Interviewer: The target is a nuclear transport factor 2 family protein from Companilactobacillus.

Target sequence: MNLQEMSDKMEIQEIMNRLSTCADDGDVEGQTMDFTDDAVFRVVHETTVNAEVKGKDNIYQMFNDPGLDFKFVYHLNGQCVINLHGDTADGVTYNQVTWQAKIDGKQTTMTECAKYNCKYVRTEQGWKIQELESNFVFSSPIK

Starting binder sequence: SKKVQALKDMLARLEAMAAKEDATIEELKAMLRSYSAFNSEFFRTTSNPSEEMKALVLEQGEVAQELRTALYNKEKAEKAQ

Predicted starting complex, target first:
């Protein structure tokens, strides 16, 4: 692995770290800045596509959704495997998210484990996310 | 089934809100929160959904995206005064 390849992998890893940090902070601009204009975001639970959103503006609107009125969201990223192919890349990023929200008057705390299957492209502005598929592997309430 | 009917009922609520010409920011937020709670509960309690359930989930997501667009446009217009 040469210096350019090392730099590319570090840049992509920082994109994935920034995605999680911005999500926890409610920074929707920061969550979306690293997506291409025609990017696809998809959420999958087991084999069921829960949502598929096309275009950076639509992804922004989805991330800006009030959601479950979260008290907090806390992402912890883990393994980030990146396969480079010149000006494109693909990879998988593991994370665990813990969140708390009041649902039907009851405080609910959940932990969820996901694998992000990603495709990346190099642009004039640097590496960007072309496709992000969030595959939820496990979800459980915690007390 | 009860789950298919619940999916249809939520979809009808989403469609009614999308058709409401004068929906307020508060109404759109409330509908999106209700949808989010429903969606979370559905996936927590349902394994191996039928093809009909999968289709209804996707349709709900499409209408929810229409509501998100409407909410964004209304918030942007209000901010611009």
């Amino acid at each position: 692995m040469n210096l350019q390849e090392m730099s590319d992998k570090m840049e992509i890893q920082e994109i994935m770290n920034r995605l999680s940090t911005c999500a926890d902070d409610g920074d929707v601009e920061g969550q979306t800045m690293d997506f291409t204009d025609d990017a696809v975001f998809r959420v999958v639970h087991e084999t069921t596509v829960n949502a598929e959103v096309k275009g950076k503006d639509n992804i922004y609107q989805m991330f800006n959704d009030p959601g479950l009125d979260f008290k907090f969201v806390y992402h912890l990223n883990g393994q980030c495997v990146i396969n480079l192919h010149g000006d494109t890349a693909d990879g998988v990023t593991y994370n665990q998210v813990t969140w708390q929200a009041k649902i039907d008057g009851k405080q609910t705390t959940m932990t969820e484990c996901a694998k992000y299957n990603c495709k990346y492209v190099r642009t004039e502005q640097g590496w960007k996310i072309q496709e992000l598929e969030s595959n939820f592997v496990f979800s459980s309430p915690i007390k | 089934s009860k789950k298919v009917q619940a999916l249809k009922d939520m979809l009808a609520r989403l469609e009614a809100m999308a058709a409401k010409e004068d929906a307020t920011i508060e109404e759109l937020k409330a509908m999106l929160r209700s949808y989010s709670a429903f969606n979370s509960e559905f996936f927590r309690t349902t394994s191996n959904p039928s093809e009909e359930m999968k289709a209804l989930v996707l349709e709900q997501g499409e209408v929810a995206q229409e509501l998100r667009t409407a909410l964004y446009n209304k918030e942007k217009a209000e901010k611009a005064q």

Designer: All the structures and binding outcomes we discuss come from computation, and none has been measured.

Interviewer: True or false: with Gly61Ser+Glu78Ala, the binder is predicted to bind less well than the starting design.

Designer: False; it is predicted to bind better. Both mutations lie in the binder's third helix. Gly61 makes no lasting contact, whereas serine hydrogen-bonds to the backbone of target Asn50 and rests against Ala51. Position 78 stays clear of the target either way. Binder Lys54 also gains a hydrogen bond to target Thr47, while binder Leu58 loses its packing against target Val49. The serine contacts may help, and both new residues suit a helix better than glycine does, but neither mutation can take sole credit. This variant becomes the incumbent, the design the next trial builds on.

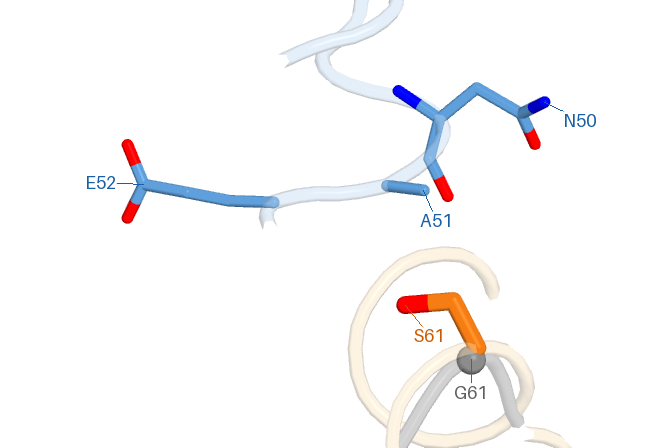
Gly61Ser beside target Asn50, Ala51 and Glu52, with the old side chain gray, the new one orange and target residues blue. These views use one predicted model apiece and draw its polar contacts as dashes; the text counts only contacts that most of the models share.

Interviewer: Compare Phe43Leu+Lys54Tyr with the incumbent: which should bind more tightly?

Designer: The incumbent, by a wide predicted margin. Phe43, in the binder's second helix, covers target strand residues His45, Thr48 and Asn50, while leucine reaches only His45. At binder position 54, tyrosine still touches target Thr48 but lacks lysine's hydrogen bond to Thr47. Losing the broad ring, the bond or both could explain the drop.

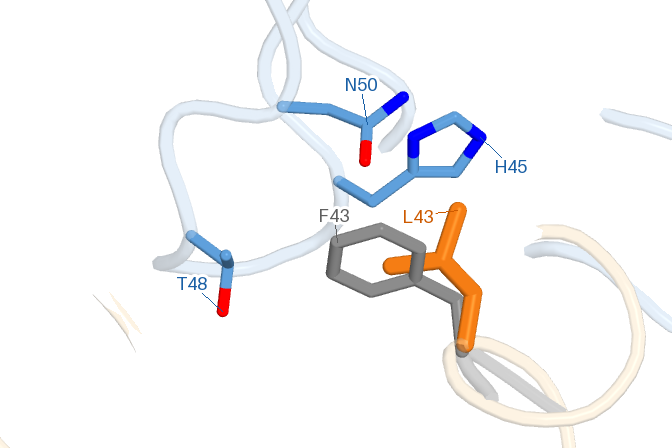
Phe43Leu with target His45, Thr48 and Asn50.

Interviewer: Might Tyr72Phe be expected to bind more poorly?

Designer: No; binding should be similar. Either ring, projecting from the binder's third helix, lies against Gln61 in a target helix. That suggests the tyrosine hydroxyl adds little. With no gain, the incumbent keeps Tyr72.

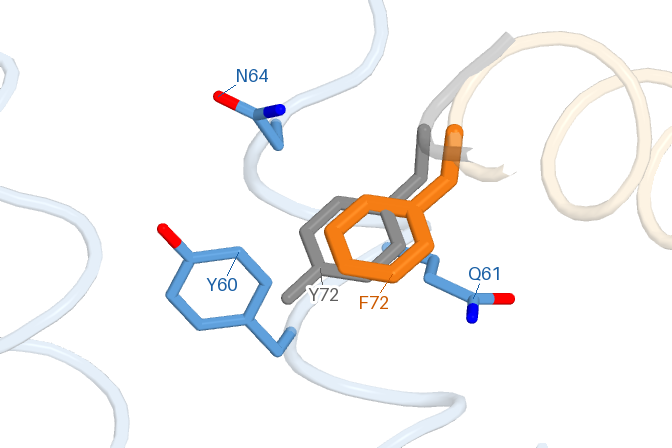
Tyr72Phe near target Tyr60, Gln61 and Asn64.

Interviewer: Briefly: Ser40Asp and predicted binding?

Designer: Impairs it. Ser40, in the binder's second helix, only grazes target Trp99, and aspartate brushes Trp99 and Ile103. Binder Arg33 picks up target Gly67, while binder Leu32 lets go of target Asp65. A larger, charged side chain may fit badly beside these nonpolar residues, which offer little to replace the water around it.

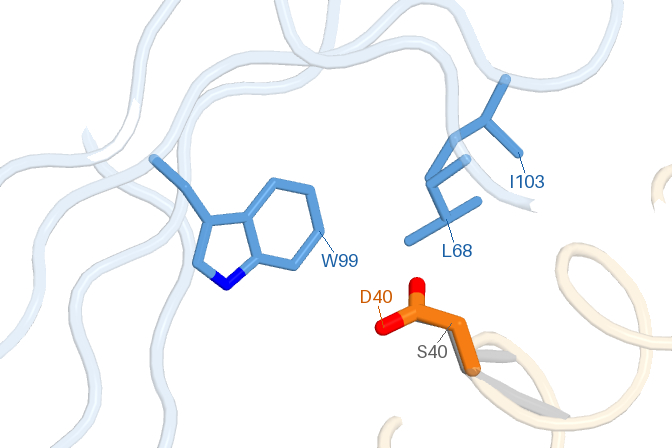
Ser40Asp with target Leu68, Trp99 and Ile103.

Interviewer: True or false: with Arg44Phe, the modelled binder no longer binds as well as the incumbent.

Designer: False; it is predicted to bind just as well. Both side chains reach from the second helix to target Met110, so arginine's charge seems dispensable. Binder Ser36 and Gln65 gain hydrogen bonds to the target's Gly67 backbone and Gln61, respectively, while some packing against the target's Asp65 and Leu68 disappears. These shifts may cancel out, and Arg44 stays.

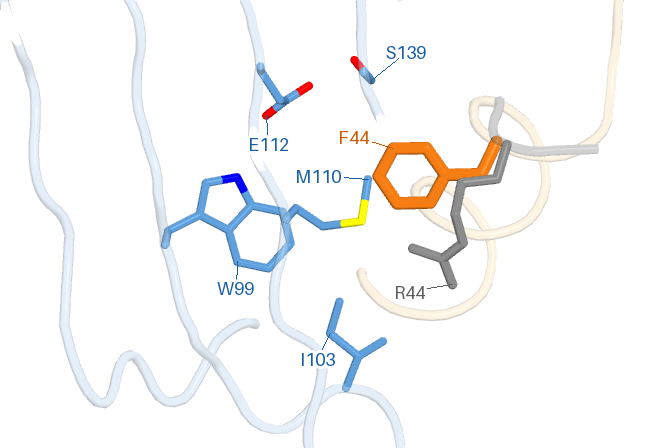
Arg44Phe among target residues including Trp99, Met110 and Glu112.

Interviewer: Which is expected to hold the target more tightly, the Pro49Ala variant or the incumbent?

Designer: The Pro49Ala variant is expected to. Pro49 sits in the loop between the binder's second and third helices, against target Thr48. Alanine hardly reaches that residue, but its neighbors gain: the backbone of binder Asn48 hydrogen-bonds to target Glu46, and binder Lys54 and Val57 settle against target Thr47 and Thr48, respectively. Removing proline's rigid ring may let the loop fit more closely. Ala49 joins Ser61 and Ala78 in the new incumbent.

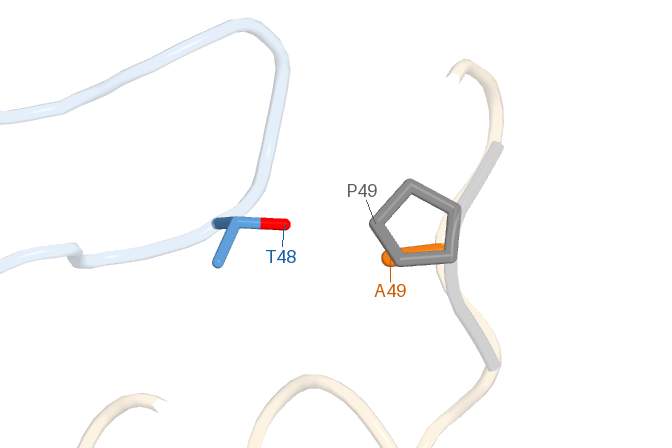
Pro49Ala next to target Thr48.

Interviewer: Would you expect poorer binding from Met53Gln+Tyr72Phe?

Designer: No, it should be about the same. Binder position 53, in the third helix, has no persistent target contact with either residue. Phe72 keeps target Gln61 and also touches Tyr60, without evident benefit. Neither mutation is kept.

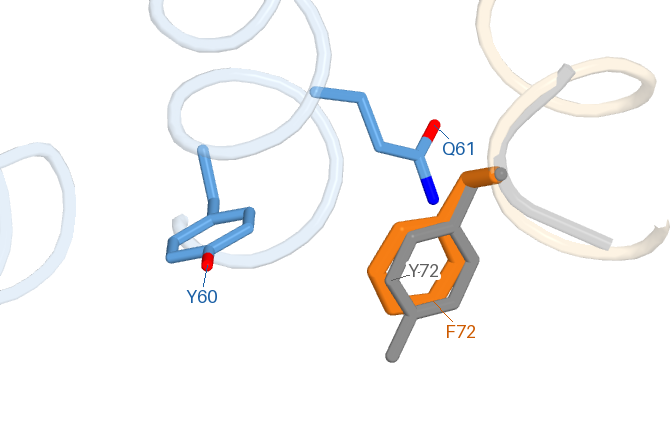
Tyr72Phe with target Tyr60 and Gln61.

Interviewer: In brief, what is the forecast for Ser40Asp+Tyr72Phe?

Designer: Severely impaired binding is predicted. The variant has no reliable placement on the target, so its contacts cannot be read. On the previous incumbent, Tyr72Phe alone was neutral and Ser40Asp alone was harmful, which makes the aspartate the likelier cause.

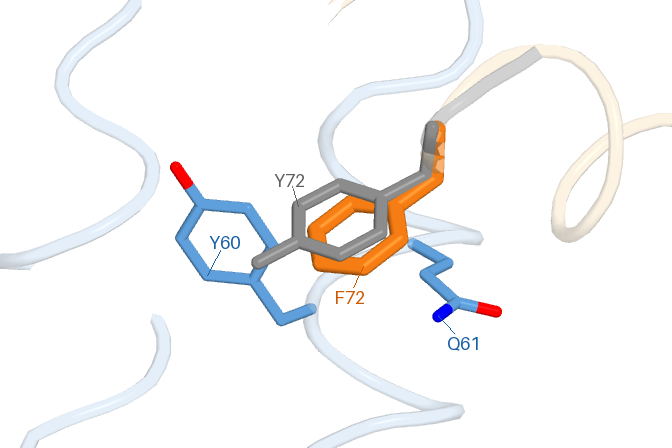
Tyr72Phe near target Tyr60 and Gln61, with the variant laid onto the earlier design's pose.

Interviewer: True or false: Leu32Phe+Tyr72Phe is expected to fall short of the incumbent.

Designer: True, it is predicted to bind far less well. Leu32, in the binder's second helix, rests on Pro66 in a target loop, whereas phenylalanine only skims Asp65 and Gly67. Phe72 touches target Asp57 and Gln61. The third helix also loses contacts: binder Gln65's hydrogen bond to the target's Asn58 backbone, binder Arg68's packing against target Asp65, and binder Leu71's against target Pro66. Since Phe72 is tolerated alone, I suspect the ring at 32 is too bulky for this loop.

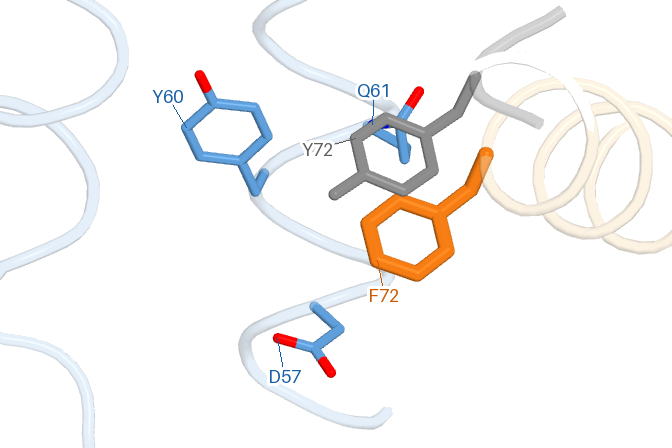
Tyr72Phe with target Asp57, Tyr60 and Gln61.

Interviewer: Set Arg68Phe against the incumbent: which is the tighter binder in the predictions?

Designer: The incumbent is predicted to be much tighter. Arg68, in the binder's third helix, lies along target Gln61, Met62 and Asp65 and forms a salt bridge with Asp65. Phenylalanine touches the same residues but cannot pair with the charge, and binder Arg33 slips off target Pro66. Covering this surface is apparently no substitute for the salt bridge.

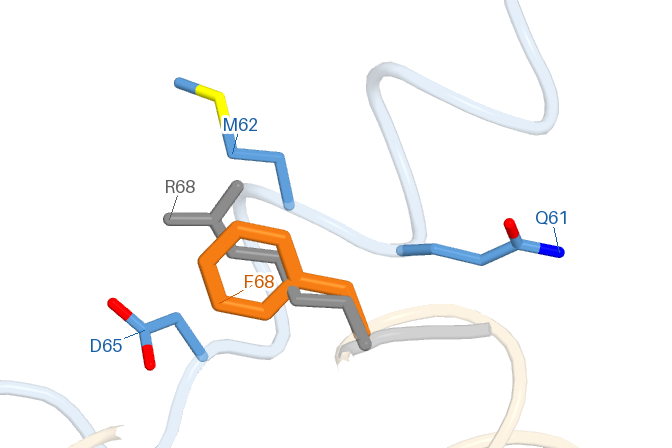
Arg68Phe against target Gln61, Met62 and Asp65.

Interviewer: Might Met53Gln on its own be expected to weaken binding?

Designer: No; similar binding is expected. Again neither residue at binder position 53 engages the target. Binder Ser61 regains its hydrogen bond to the target's Asn50 backbone, a contact that comes and goes between models, but the outcome doesn't move. Met53 stays.

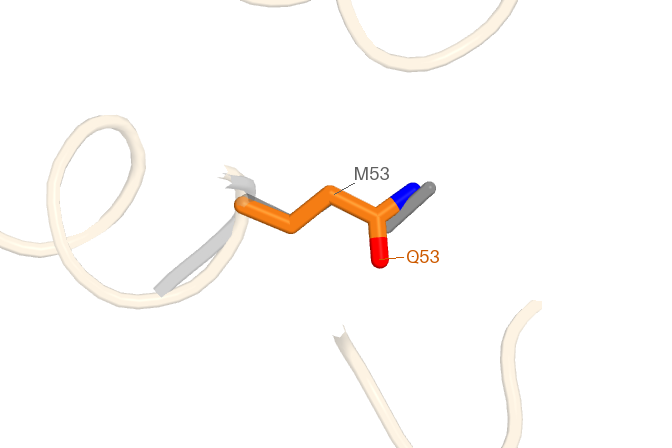
Met53Gln, with no target residue close enough to be drawn.

Interviewer: Briefly: Ala70Ser+Tyr72Phe and computed binding?

Designer: No real effect. Binder position 70, in the third helix, makes no regular contact as alanine or serine, and Phe72 lies against target Gln61 just as tyrosine does. The added hydroxyl seems to have no partner on the target. The incumbent stands.

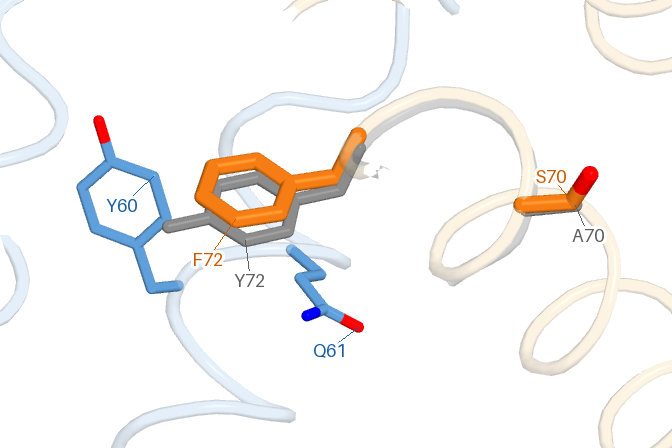
Tyr72Phe and Ala70Ser, with target Tyr60 and Gln61.

Interviewer: True or false: with Lys29Pro+Phe43Tyr, predicted binding drops below the incumbent's.

Designer: True, and the predicted drop is large, with no dependable bound arrangement. In the incumbent, binder Lys29 touches target Pro66, and binder Phe43 covers target His45, Thr48 and Asn50. Proline lacks a backbone hydrogen bond donor and could distort the second helix, while tyrosine's hydroxyl could crowd the site at 43. This trial cannot separate those possibilities.

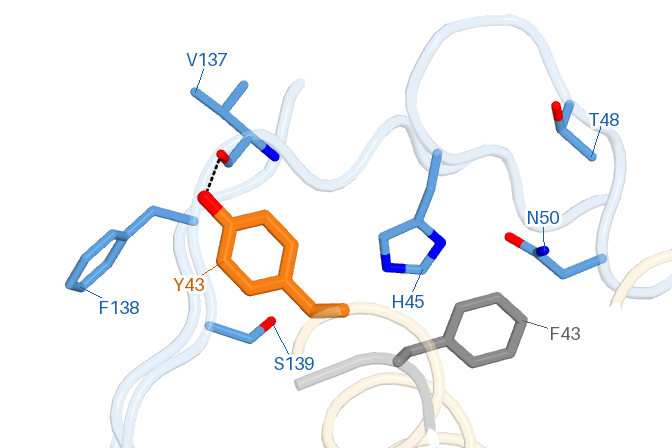
Phe43Tyr among target residues including His45, Thr48 and Asn50.

Interviewer: Compare Ser40Asp alone, now on the Ala49 background, with the incumbent: which should bind more tightly?

Designer: The incumbent should, by far. Where serine just brushes target Trp99, aspartate now comes close to target Glu112, putting negative charges together. Binder Lys29 and Arg33 both lose target Pro66, and binder Arg68 no longer packs against target Asp65. Repulsion may add to a poor fit, unsettling contacts well beyond the mutation.

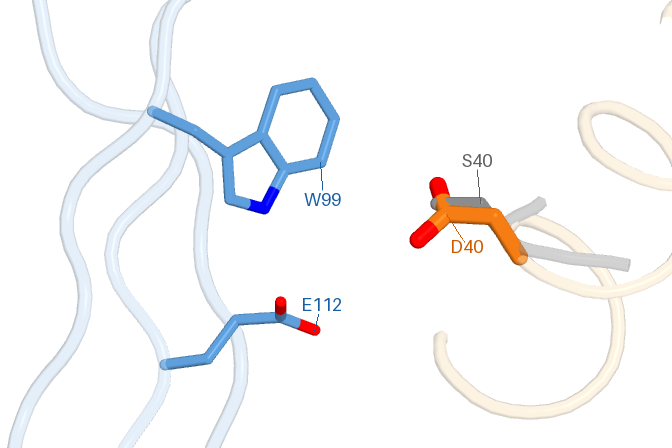
Ser40Asp near target Trp99 and Glu112.

Interviewer: Might the Leu58Tyr variant be expected to bind more poorly?

Designer: Yes, poorer binding is expected. Leu58, in the binder's third helix, is only in glancing contact with target Val49. Tyrosine packs against that strand residue and hydrogen-bonds to target Glu52. Those contacts look favorable and don't explain the result, so a richer set of contacts need not mean a better design.

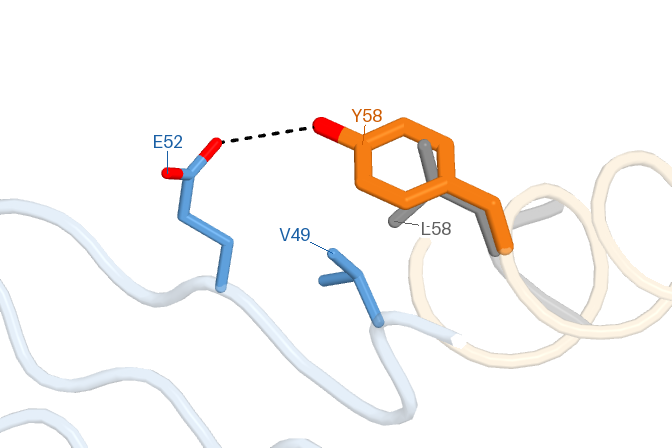
Leu58Tyr with target Val49 and Glu52.

Interviewer: In short, what does Ser40Gln do to modelled binding?

Designer: Impairs it greatly. Glutamine presses against target Trp99, which serine scarcely reaches, and binder Arg33 loses target Pro66. Glutamine is uncharged, so repulsion cannot be the whole story at position 40. Both replacements are larger than serine and polar, which suggests limited room, a poor setting for their polar ends, or both.

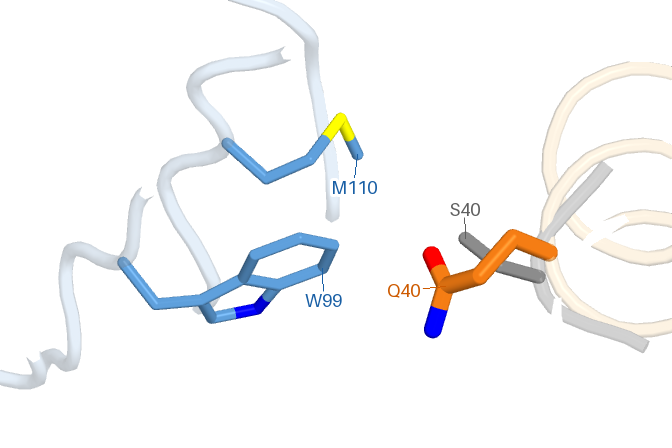
Ser40Gln beside target Trp99 and Met110.

Interviewer: True or false: with Ser47Asp+Lys54Glu, the binder is expected to bind less well than the incumbent.

Designer: True; predicted binding is much poorer, and the variant cannot be placed with confidence. In the incumbent, Ser47 in the binder's loop hydrogen-bonds to target Glu46, while binder Lys54 bonds to target Thr47 and lies against Thr47 and Thr48. The mutations replace hydrogen bond donors with negative charges near an acidic target residue. That is a plausible cause, though either could be responsible.

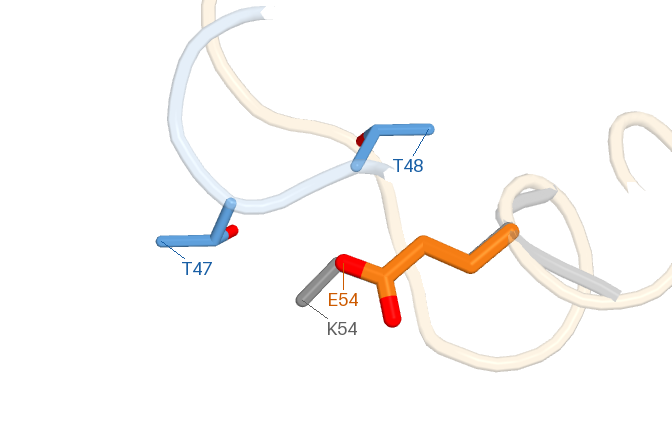
Lys54Glu near target Thr47 and Thr48, with the variant laid onto the earlier design's pose.

Interviewer: Between Glu66Gln and the incumbent, which is predicted to bind more tightly?

Designer: The incumbent, and the predicted gap is large. Binder position 66 lies in the third helix and has no sustained target contact as either residue. The mutation removes a negative charge with little change in shape, and the contacts leave the outcome unexplained.

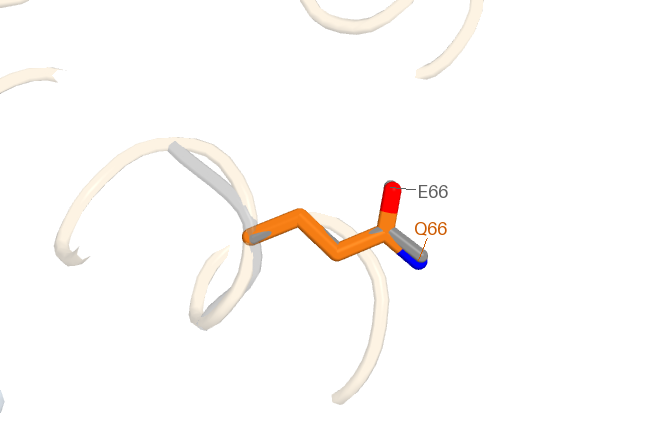
Glu66Gln, with no target residue near enough to be drawn.

Interviewer: Should we expect poorer binding with Ala37Asp+Arg68Tyr?

Designer: Yes, far poorer binding is expected, and no trustworthy pose emerges. Ala37, in the binder's second helix, lightly touches target Leu68 and Ile103, nonpolar neighbors that would seem to suit aspartate badly. Tyrosine at binder position 68 cannot form arginine's salt bridge to target Asp65. That fits the Arg68Phe result, but the blame cannot be divided here.

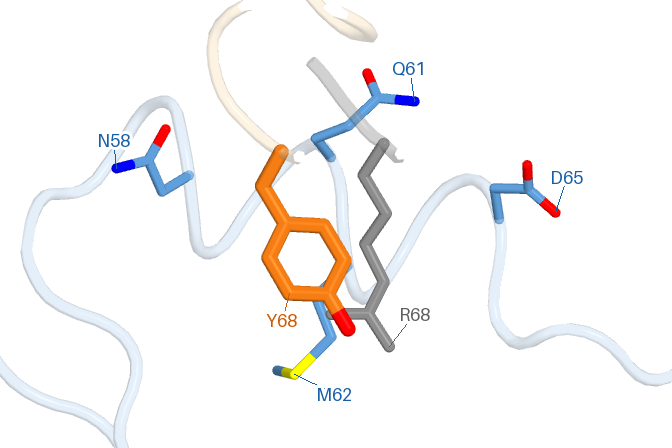
Arg68Tyr with target Asn58, Gln61, Met62 and Asp65.

Interviewer: Which design comes out best overall?

Designer: The one carrying Pro49Ala+Gly61Ser+Glu78Ala. It is predicted to bind better than the starting design, and its interface is modelled with confidence.

Final binder sequence: SKKVQALKDMLARLEAMAAKEDATIEELKAMLRSYSAFNSEFFRTTSNASEEMKALVLEQSEVAQELRTALYNKEKAAKAQ

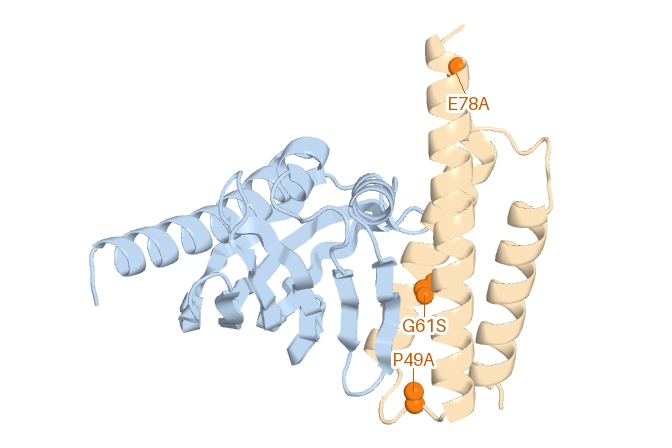
The whole final complex, with the target pale blue, the binder pale orange and the side chains that differ from the start as orange spheres.

Interviewer: What does this target want from a binder?

Designer: The predictions favor a binder that spans the target's strand around Thr48 and Asn50 and its helix and loop from Asn58 to Leu68.

On the strand side, they favor keeping binder Phe43 over target His45, Thr48 and Asn50, and hydrogen bond donors at binder positions 47 and 54 for target Glu46 and Thr47, although those positions were only mutated in pairs. Binder Asn39 and Val57 meet target Asn50. Alanine is preferred to proline at binder position 49, and a small serine at 61 fits against target Ala51.

On the other side, they favor binder Arg68, whose positive charge pairs with target Asp65. Binder Lys29, Leu32, Arg33 and Leu71 surround target Pro66, with leucine seemingly a better size than phenylalanine at 32. Binder Gln65 and Thr69 hydrogen-bond to target Gln61, and binder position 72 accepts either tyrosine or phenylalanine against it. Binder positions 44, 53 and 70 tolerate the replacements tried.

The predictions argue against larger polar or acidic side chains at binder position 40, aromatic rings in place of Arg68, and added negative charge near target Glu46. They also favor keeping binder Leu58 and Glu66, for reasons the contacts don't reveal.